# Nanobody substitutions against a Bacteroidales DUF1987 domain-containing protein

Target, a DUF1987 domain-containing protein from a Bacteroidales bacterium: MKRKAPVSKDLIIEATRTTLGVEYLYSKGVLRLLGDSYPENAADFFQPLLQWVNEYVRVPHEQTTVEFRVKYFNTSSSRYIFQIMEILHVFEAQGNTVQVVWRSQGQDDDMLETWRELMDELEMVYTVESE

Starting nanobody, numbered sequentially: QVQLVESGGGLVQAGGSLRLSCAASGFTPRIHLTHWYRQAPGKEREWVAAITGRKGTAHYADSVKGRFTISRDNAKNTVYLQMNSLKPEDTAVYYCNVAFNDDSDRQYRYWGQGTQVTVSS

Computed backbone of the complex, before any changes:
């Protein structure tokens, strides 16, 4: 019998000029990243997110929605974003529903194309939506 | 439009084997992920196994590990589920589900119609 999972709490981080806002809502199954990412120390920023996601996927969830409202991310951030999405791809392959959405800000496609390449490498299905 | 056809179901005695097929036809984009699910009467649908499209990595539910093997034949655009050492509790309608993106960044998930597997004691 699967446990009800009150084990982890929501992870909420306010965006700064150089680091993403994070809204990881455990009971709702919503994992949202917002803003810009070029942190001085990417490991310090992203390790808590990786830890959270690793805990989240230890139990089944009926629906998980991963939403990117991201304007910019640098190379070090892309490596961590890839690792997060790799965990979620395995989670999806294990029979959990994962919906991935990129919300376009109406800008040119530079970050979208980079992000698309990361998703294609994982064979992660996604939707691009306009704001 | 993608069309999915499951086949290979039937009646088999406990301990027997069946091989299910999930064949994609019509418009056939690159499939990213294929799942097998099953549903017995009056039960919730249960995830059974999955295989990824490029790496071919297989994942299994605990209830079928060691007995079922998922595989794919890219030339035929077909995914197989080899079911060995079948038990009466494996009796269900088996469904495949495929996931892919189109060229316009839209995701799609399609279900097959299902194939009946009945395991008699």
């Amino acid at each position: 019998m699967k446990r009800k999972a009150p084990v982890s709490k929501d992870l909420i981080i306010e965006a700064t000029r150089t680091t993403l806002g994070v809204e990881y809502l455990y009971s709702k199954g919503v994992l949202r990243l917002l803003g810009d990412s070029y942190p001085e120390n990417a490991a310090d920023f992203f390790q808590p997110l990786l830890q959270w996601v690793n805990e989240y996927v230890r139990v089944p969830h009926e629906q998980t929605t991963v939403e990117f409202r991201v304007k910019y991310f640098n190379t070090s951030s892309s490596r961590y974003i890839f690792q997060i999405m790799e965990i979620l791809h395995v989670f999806e392959a294990q029979g959990n529903t994962v919906q991935v959405v990129w919300r376009s800000q109406g800008q040119d496609d530079d970050m979208l194309e980079t992000w698309r390449e990361l998703m294609d490498e994982l064979e992660m299905v996604y939707t691009v939506e306009s704001e | 439009q993608v069309q999915l056809v499951e086949s290979g179901g039937g009646l088999v005695q406990a301990g027997g084997s069946l091989r299910l097929s999930c064949a994609a036809s019509g418009f056939t984009p690159r499939i990213h992920l294929t799942h097998w699910y099953r549903q017995a009467p009056g039960k919730e649908r249960e995830w059974v196994a999955a295989i990824t499209g490029r790496k071919g990595t297989a994942h299994y539910a605990d209830s079928v590990k060691g007995r079922f093997t998922i595989s794919r034949d890219n030339a035929k655009n077909t995914v197989y589920l080899q079911m060995n050492s079948l038990k009466p509790e494996d009796t269900a309608v088996y469904y495949c589900n495929v996931a892919f993106n189109d060229d316009s960044d839209r995701q799609y998930r399609y279900w097959g119609q299902g194939t009946q597997v009945t395991v008699s004691s």

All structures and binding outcomes here are computational predictions, not experimental measurements.

## Variant 1

With Arg30→Phe, Lys55→Arg and Arg109→Ile, predicted affinity comes out far behind the starting design. Binder residues 30 and 55 only graze target Glu123, but Arg109 in CDR3 forms a salt bridge with target Glu92 and hydrogen-bonds to the Val98 backbone. Isoleucine can do neither, a plausible cause, though the variant yields no reliable pose to check.

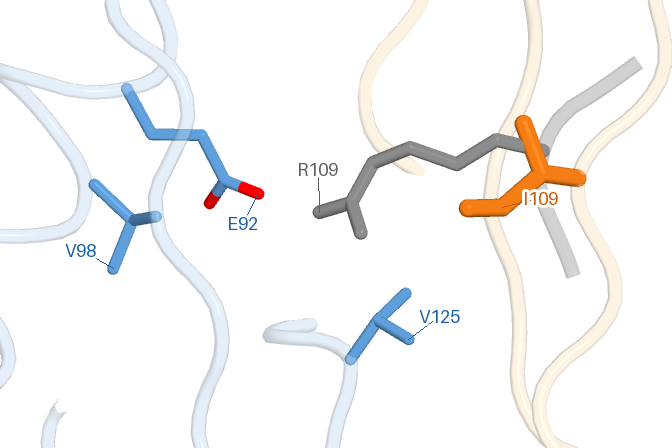
Arg109→Ile near target Glu92, Val98 and Val125, with the old side chain gray, the new one orange and target residues blue. In every panel, a dashed line is a polar contact in that particular model; the text goes by what most predictions agree on, which may be fewer bonds.

## Variant 2

Introducing Leu33→Ile and Asn101→Ser sharply lowers predicted affinity. Leu33 in CDR1 rests against target Glu92 and Ala93, while Asn101 in CDR3 lies along target Val125 and Tyr126, hydrogen-bonding to the latter's backbone. Different branching or shorter reach could spoil these fits, but the new pose is uncertain.

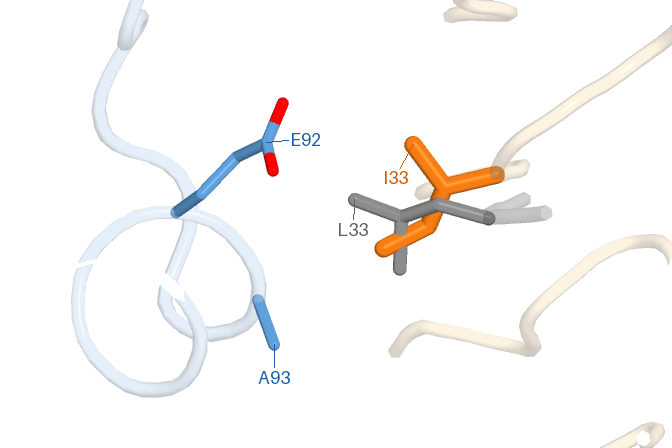
Leu33→Ile beside target Glu92 and Ala93.

## Variant 3

The model suggests that Phe100→Arg with Arg106→Lys loosens binding. Position 100 skims target Val125 either way. Lys106 gains contact with target Thr127 and the Val128 backbone, but binder Asp105 loses its hydrogen bond to target Tyr126, and binder Gln107 now bonds to Thr127 through its backbone. These trades don't clearly explain the decline.

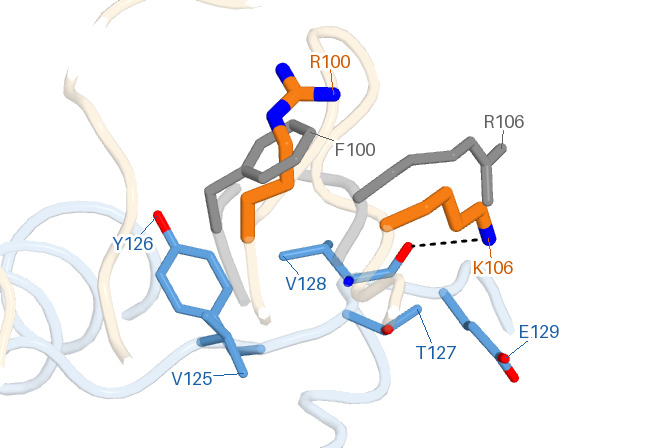
Arg106→Lys and Phe100→Arg along target Val125 to Glu129.

## Variant 4

Combining Ile31→Val, His32→Val, Ala99→Trp and Asn101→Ser leaves predicted affinity far behind, with no dependable pose. The substitutions shorten binder His32, which leans on target Glu123 and Val125, and again remove Asn101's amide. Tryptophan could also crowd Val125, so the blame can't be assigned.

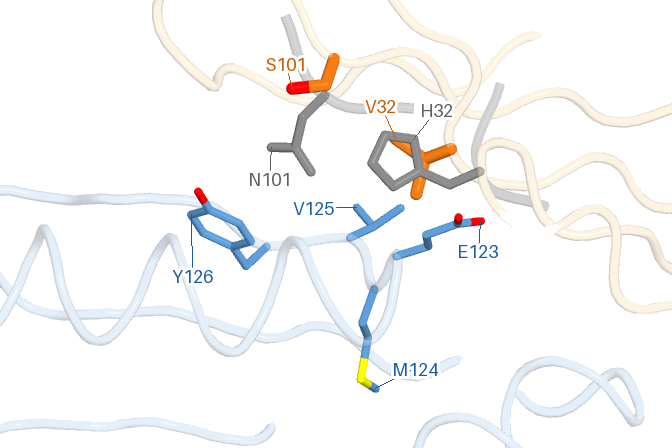
His32→Val and Asn101→Ser beside target Glu123 to Tyr126.

## Variant 5

Introducing Asn101→Asp and Arg106→Asp greatly reduces predicted affinity, and the binder's placement becomes unclear. Aspartate resembles asparagine but lacks its hydrogen-bond donor, which the target's Tyr126 backbone may need. Binder Arg106 makes little contact, though both changes add negative charge near an acidic surface.

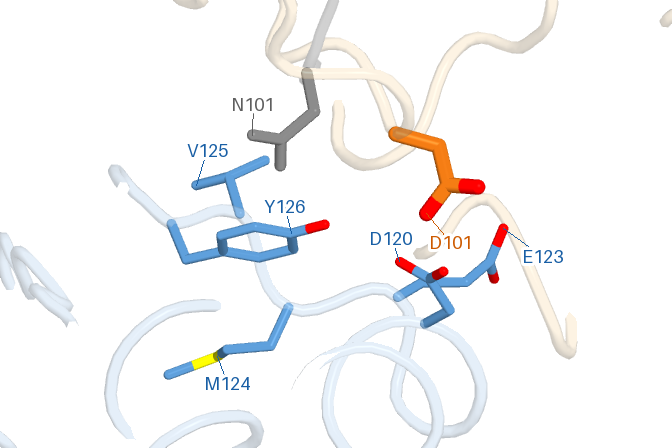
Asn101→Asp, overlaid on the earlier pose, near target Asp120 and Glu123 to Tyr126.

## Variant 6

Modeling suggests that Asn101→Leu, Asp105→Trp and Gln107→Val loosen binding severely. Binder Asp105 pairs with target Arg116, hydrogen-bonds to Tyr126 and meets Val128 backbone to backbone, while binder Gln107 hydrogen-bonds to target Thr127. No convincing pose emerges, but hydrophobic replacements probably leave this strand's polar groups unsatisfied.

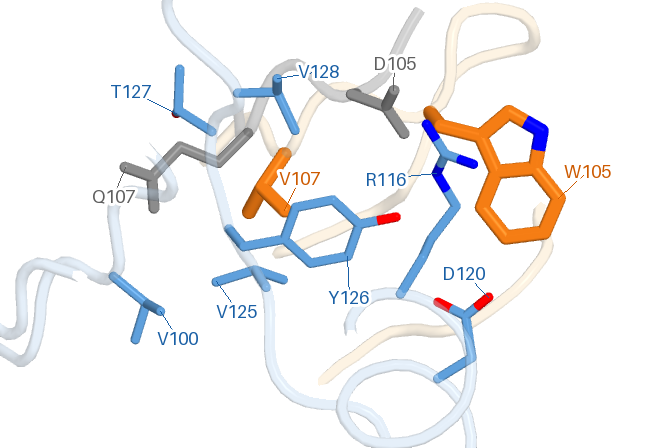
Asp105→Trp and Gln107→Val, overlaid on the earlier pose, near target Arg116 and Val125 to Val128.

## Variant 7

The Leu33→Arg, Asp105→Trp variant comes out far behind in predicted affinity, without a trustworthy pose. Arginine puts a long, charged chain where leucine covers target Ala93, and tryptophan cannot form the salt bridge with target Arg116. Either could be responsible.

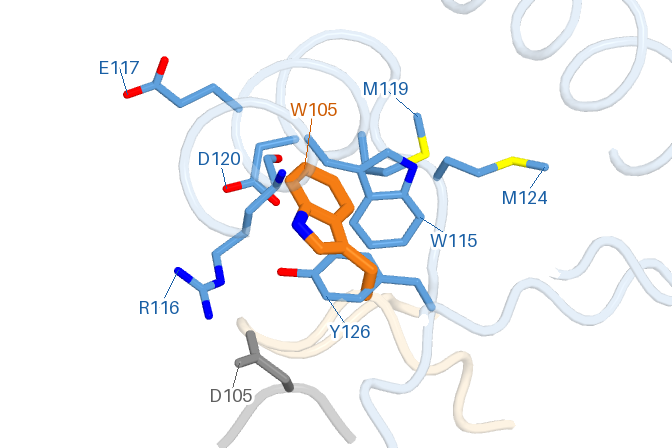
Asp105→Trp, overlaid on the earlier pose, near target Arg116, Asp120 and Tyr126.

## Variant 8

Introducing Leu33→Tyr, Thr52→Asp, Gly53→Ser and Asp105→Glu lowers predicted affinity steeply and leaves the pose unresolved. Glutamate preserves the charge facing target Arg116. Likelier problems are tyrosine's bulk over target Ala93 and the new CDR2 acid at 52, next to a binder residue that brushes target Glu123.

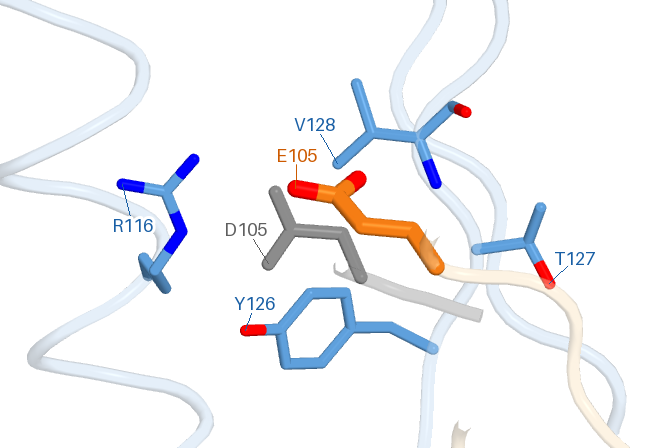
Asp105→Glu, overlaid on the earlier pose, near target Arg116 and Tyr126 to Val128.

## Variant 9

The prediction for His32→Tyr, Gln107→Thr and Arg109→Phe is much looser binding, with no settled pose. Tyrosine enlarges the ring against target Glu123 and Val125, threonine may not reach target Thr127, and phenylalanine offers no charge to target Glu92. None of these is tested alone.

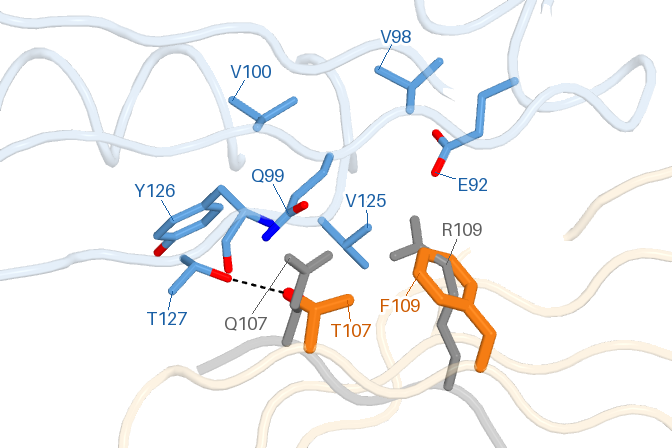
Gln107→Thr and Arg109→Phe near target Glu92, Val98 to Val100 and Val125 to Thr127.

## Variant 10

With Gly53→Ser, Phe100→Tyr and Tyr108→Lys, predicted affinity comes out ahead, and this becomes the working design. Ser53 gains a backbone hydrogen bond to target Glu123, while Tyr100 only skims target Val125 and Lys108 makes no lasting contact.

Binder Gln107 now hydrogen-bonds to the backbones of target Val98 and Val100, and bonds to Thr127 through its own backbone instead of its side chain. These additions may outweigh binder Asp105's lost contact with target Tyr126.

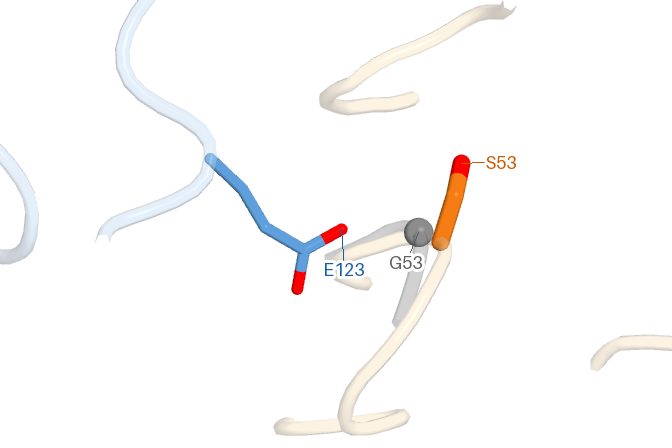
Gly53→Ser beside target Glu123.

## Variant 11

Introducing Leu33→Tyr and Arg109→Gly lowers predicted affinity far below the working design's. Tyr33 keeps contact with target Ala93 and adds hydrogen bonds to His89, but leaves Glu92. Gly109 loses both the Glu92 salt bridge and the bond to the target's Val98 backbone, which the tyrosine apparently cannot make up for.

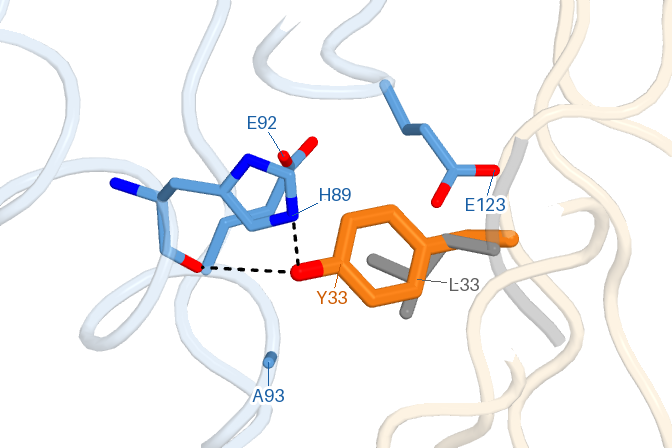
Leu33→Tyr near target His89, Glu92, Ala93 and Glu123.

## Variant 12

The model suggests that Thr52→His, Asp105→Gly and Arg106→Thr greatly weaken binding, and it cannot place the binder with confidence. In the working design, Thr52 hydrogen-bonds to target Glu123, a fit histidine may disturb. Glycine removes the acid facing target Arg116 and may make CDR3 floppier.

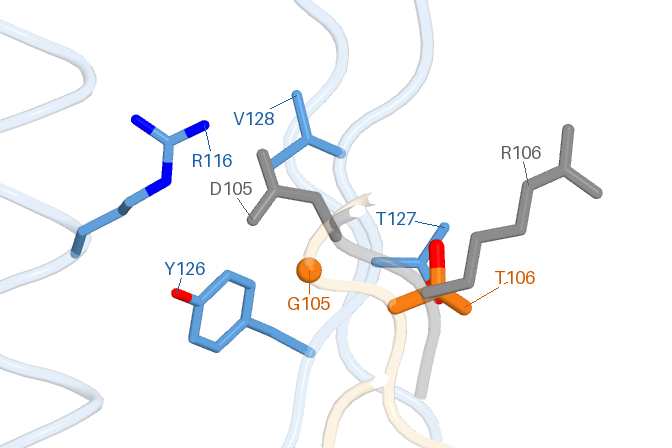
Asp105→Gly and Arg106→Thr, overlaid on the earlier pose, near target Arg116 and Tyr126 to Val128.

## Variant 13

Predicted affinity with Ser53→Leu, Arg54→Gly and Asn101→Tyr falls far behind. Leu53 loses the bond to target Glu123, Gly54 gives up arginine's salt bridge with Glu121 and hydrogen bonds to Glu121 and Glu123, and Tyr101 retains only contact with target Val125. The binder shifts, gaining hydrogen bonds elsewhere but pulling its Asp105 off target Arg116 and Val128. Both CDR2 and CDR3 seem to lose their anchors.

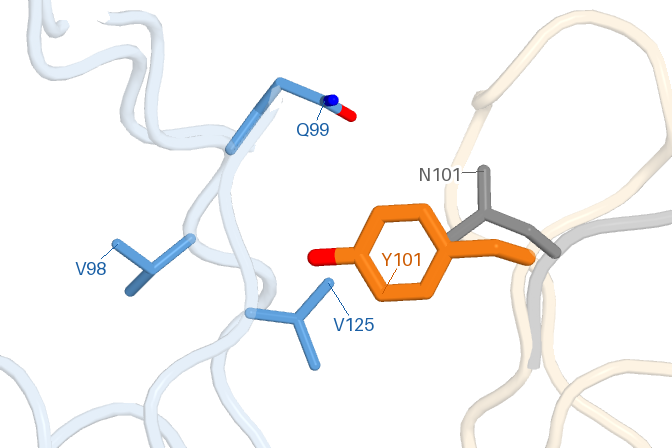
Asn101→Tyr near target Val98, Gln99 and Val125, with the old binder overlaid on the new pose.

## Variant 14

Introducing Tyr100→Phe and Asp105→Asn cuts predicted affinity sharply. Phe100 drifts off target Val125, and Asn105 touches Thr127 instead of holding Arg116 and Val128. The pose shifts, breaking binder Ser53's bond to target Glu123 and binder Asn101's to target Tyr126. Since the starting design accommodates Phe100, the lost charge is the stronger suspect.

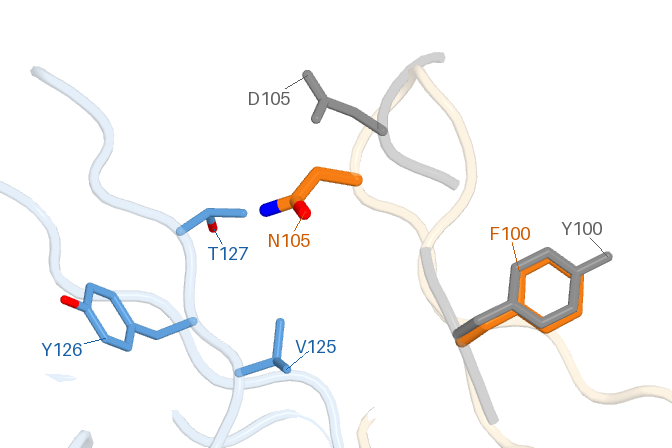
Asp105→Asn and Tyr100→Phe near target Val125 to Thr127, with the old binder overlaid on the new pose.

## Variant 15

The modeled complex suggests that His32→Lys with Asp105→Glu tightens binding, and both are carried forward. Lys32 stays against target Glu123 and Val125 while adding a salt bridge with Asp120 and a hydrogen bond to the Met124 backbone. Glu105 keeps target Arg116 and Val128 and restores the hydrogen bond to Tyr126. Longer, suitably charged side chains may help at both sites, which suggests variant 8 suffers from its other changes.

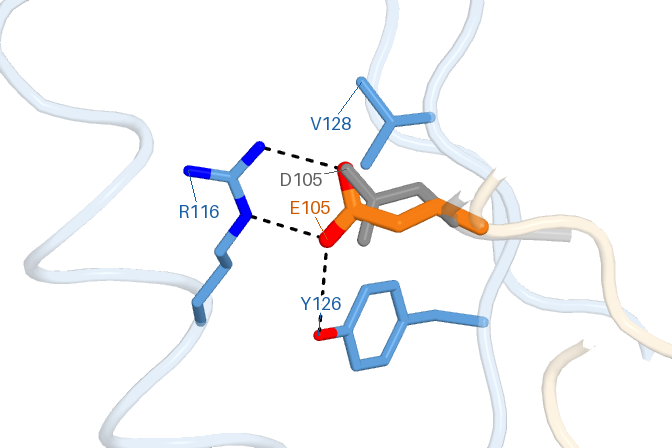
Asp105→Glu with target Arg116, Tyr126 and Val128.

## Variant 16

With Pro29→Thr, Gly56→Lys, Ser104→Tyr and Arg106→Ile, predicted affinity comes out ahead, and all are kept. Binder positions 29, 56 and 104 make no persistent contact before or after. Ile106 gives up a salt bridge that arginine has formed with target Glu129 and only brushes Tyr126 and Thr127, while binder Asn101 gains packing against Tyr126. The contacts don't readily explain the gain, which could come from loop shape.

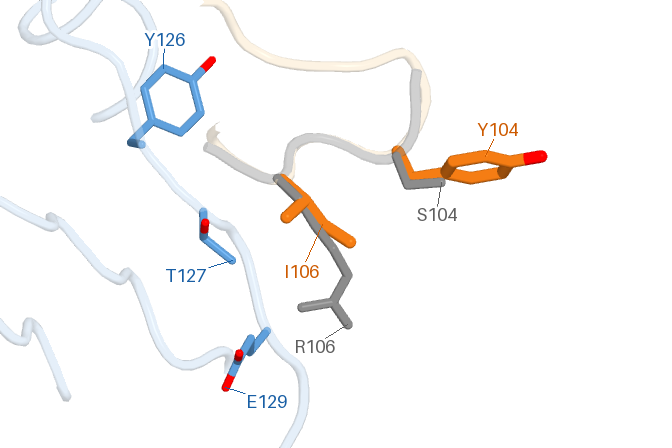
Arg106→Ile and Ser104→Tyr near target Tyr126, Thr127 and Glu129.

## What this target wants

Variant 16 is the best design overall, with a confidently modeled interface and far better predicted binding than the start.

Final sequence: QVQLVESGGGLVQAGGSLRLSCAASGFTTRIKLTHWYRQAPGKEREWVAAITSRKKTAHYADSVKGRFTISRDNAKNTVYLQMNSLKPEDTAVYYCNVAYNDDYEIQKRYWGQGTQVTVSS

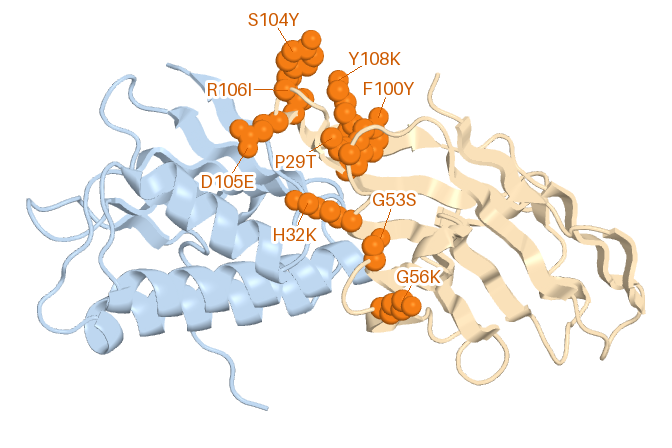
The final complex, with the target pale blue, the binder pale orange and side chains that differ from the start as orange spheres.

Every variant combines substitutions, so single-position preferences are inferences. Against the target's acidic patch at Asp120, Glu121 and Glu123, the predictions favor positive charges and hydrogen-bond donors: binder Arg30, Lys32, Arg54 and Lys55 form salt bridges, supported by Thr52 and Ser53.

In CDR3, they favor an acid at 105 for target Arg116, with glutamate in the best design, and Arg109 for target Glu92. The amides of binder Asn101 and Gln107 suit the exposed backbone of target Tyr126, Val98 and Val100. Over the target helix, binder Leu33, His35, Trp47, Ala50 and His59 enclose Ala93.

Avoid removing the charge at 105 or 109, or replacing Leu33, Asn101 or Gln107, since every variant that does so is predicted to bind far worse. Peripheral binder positions such as 29, 56, 104 and 108 look like safer places to explore.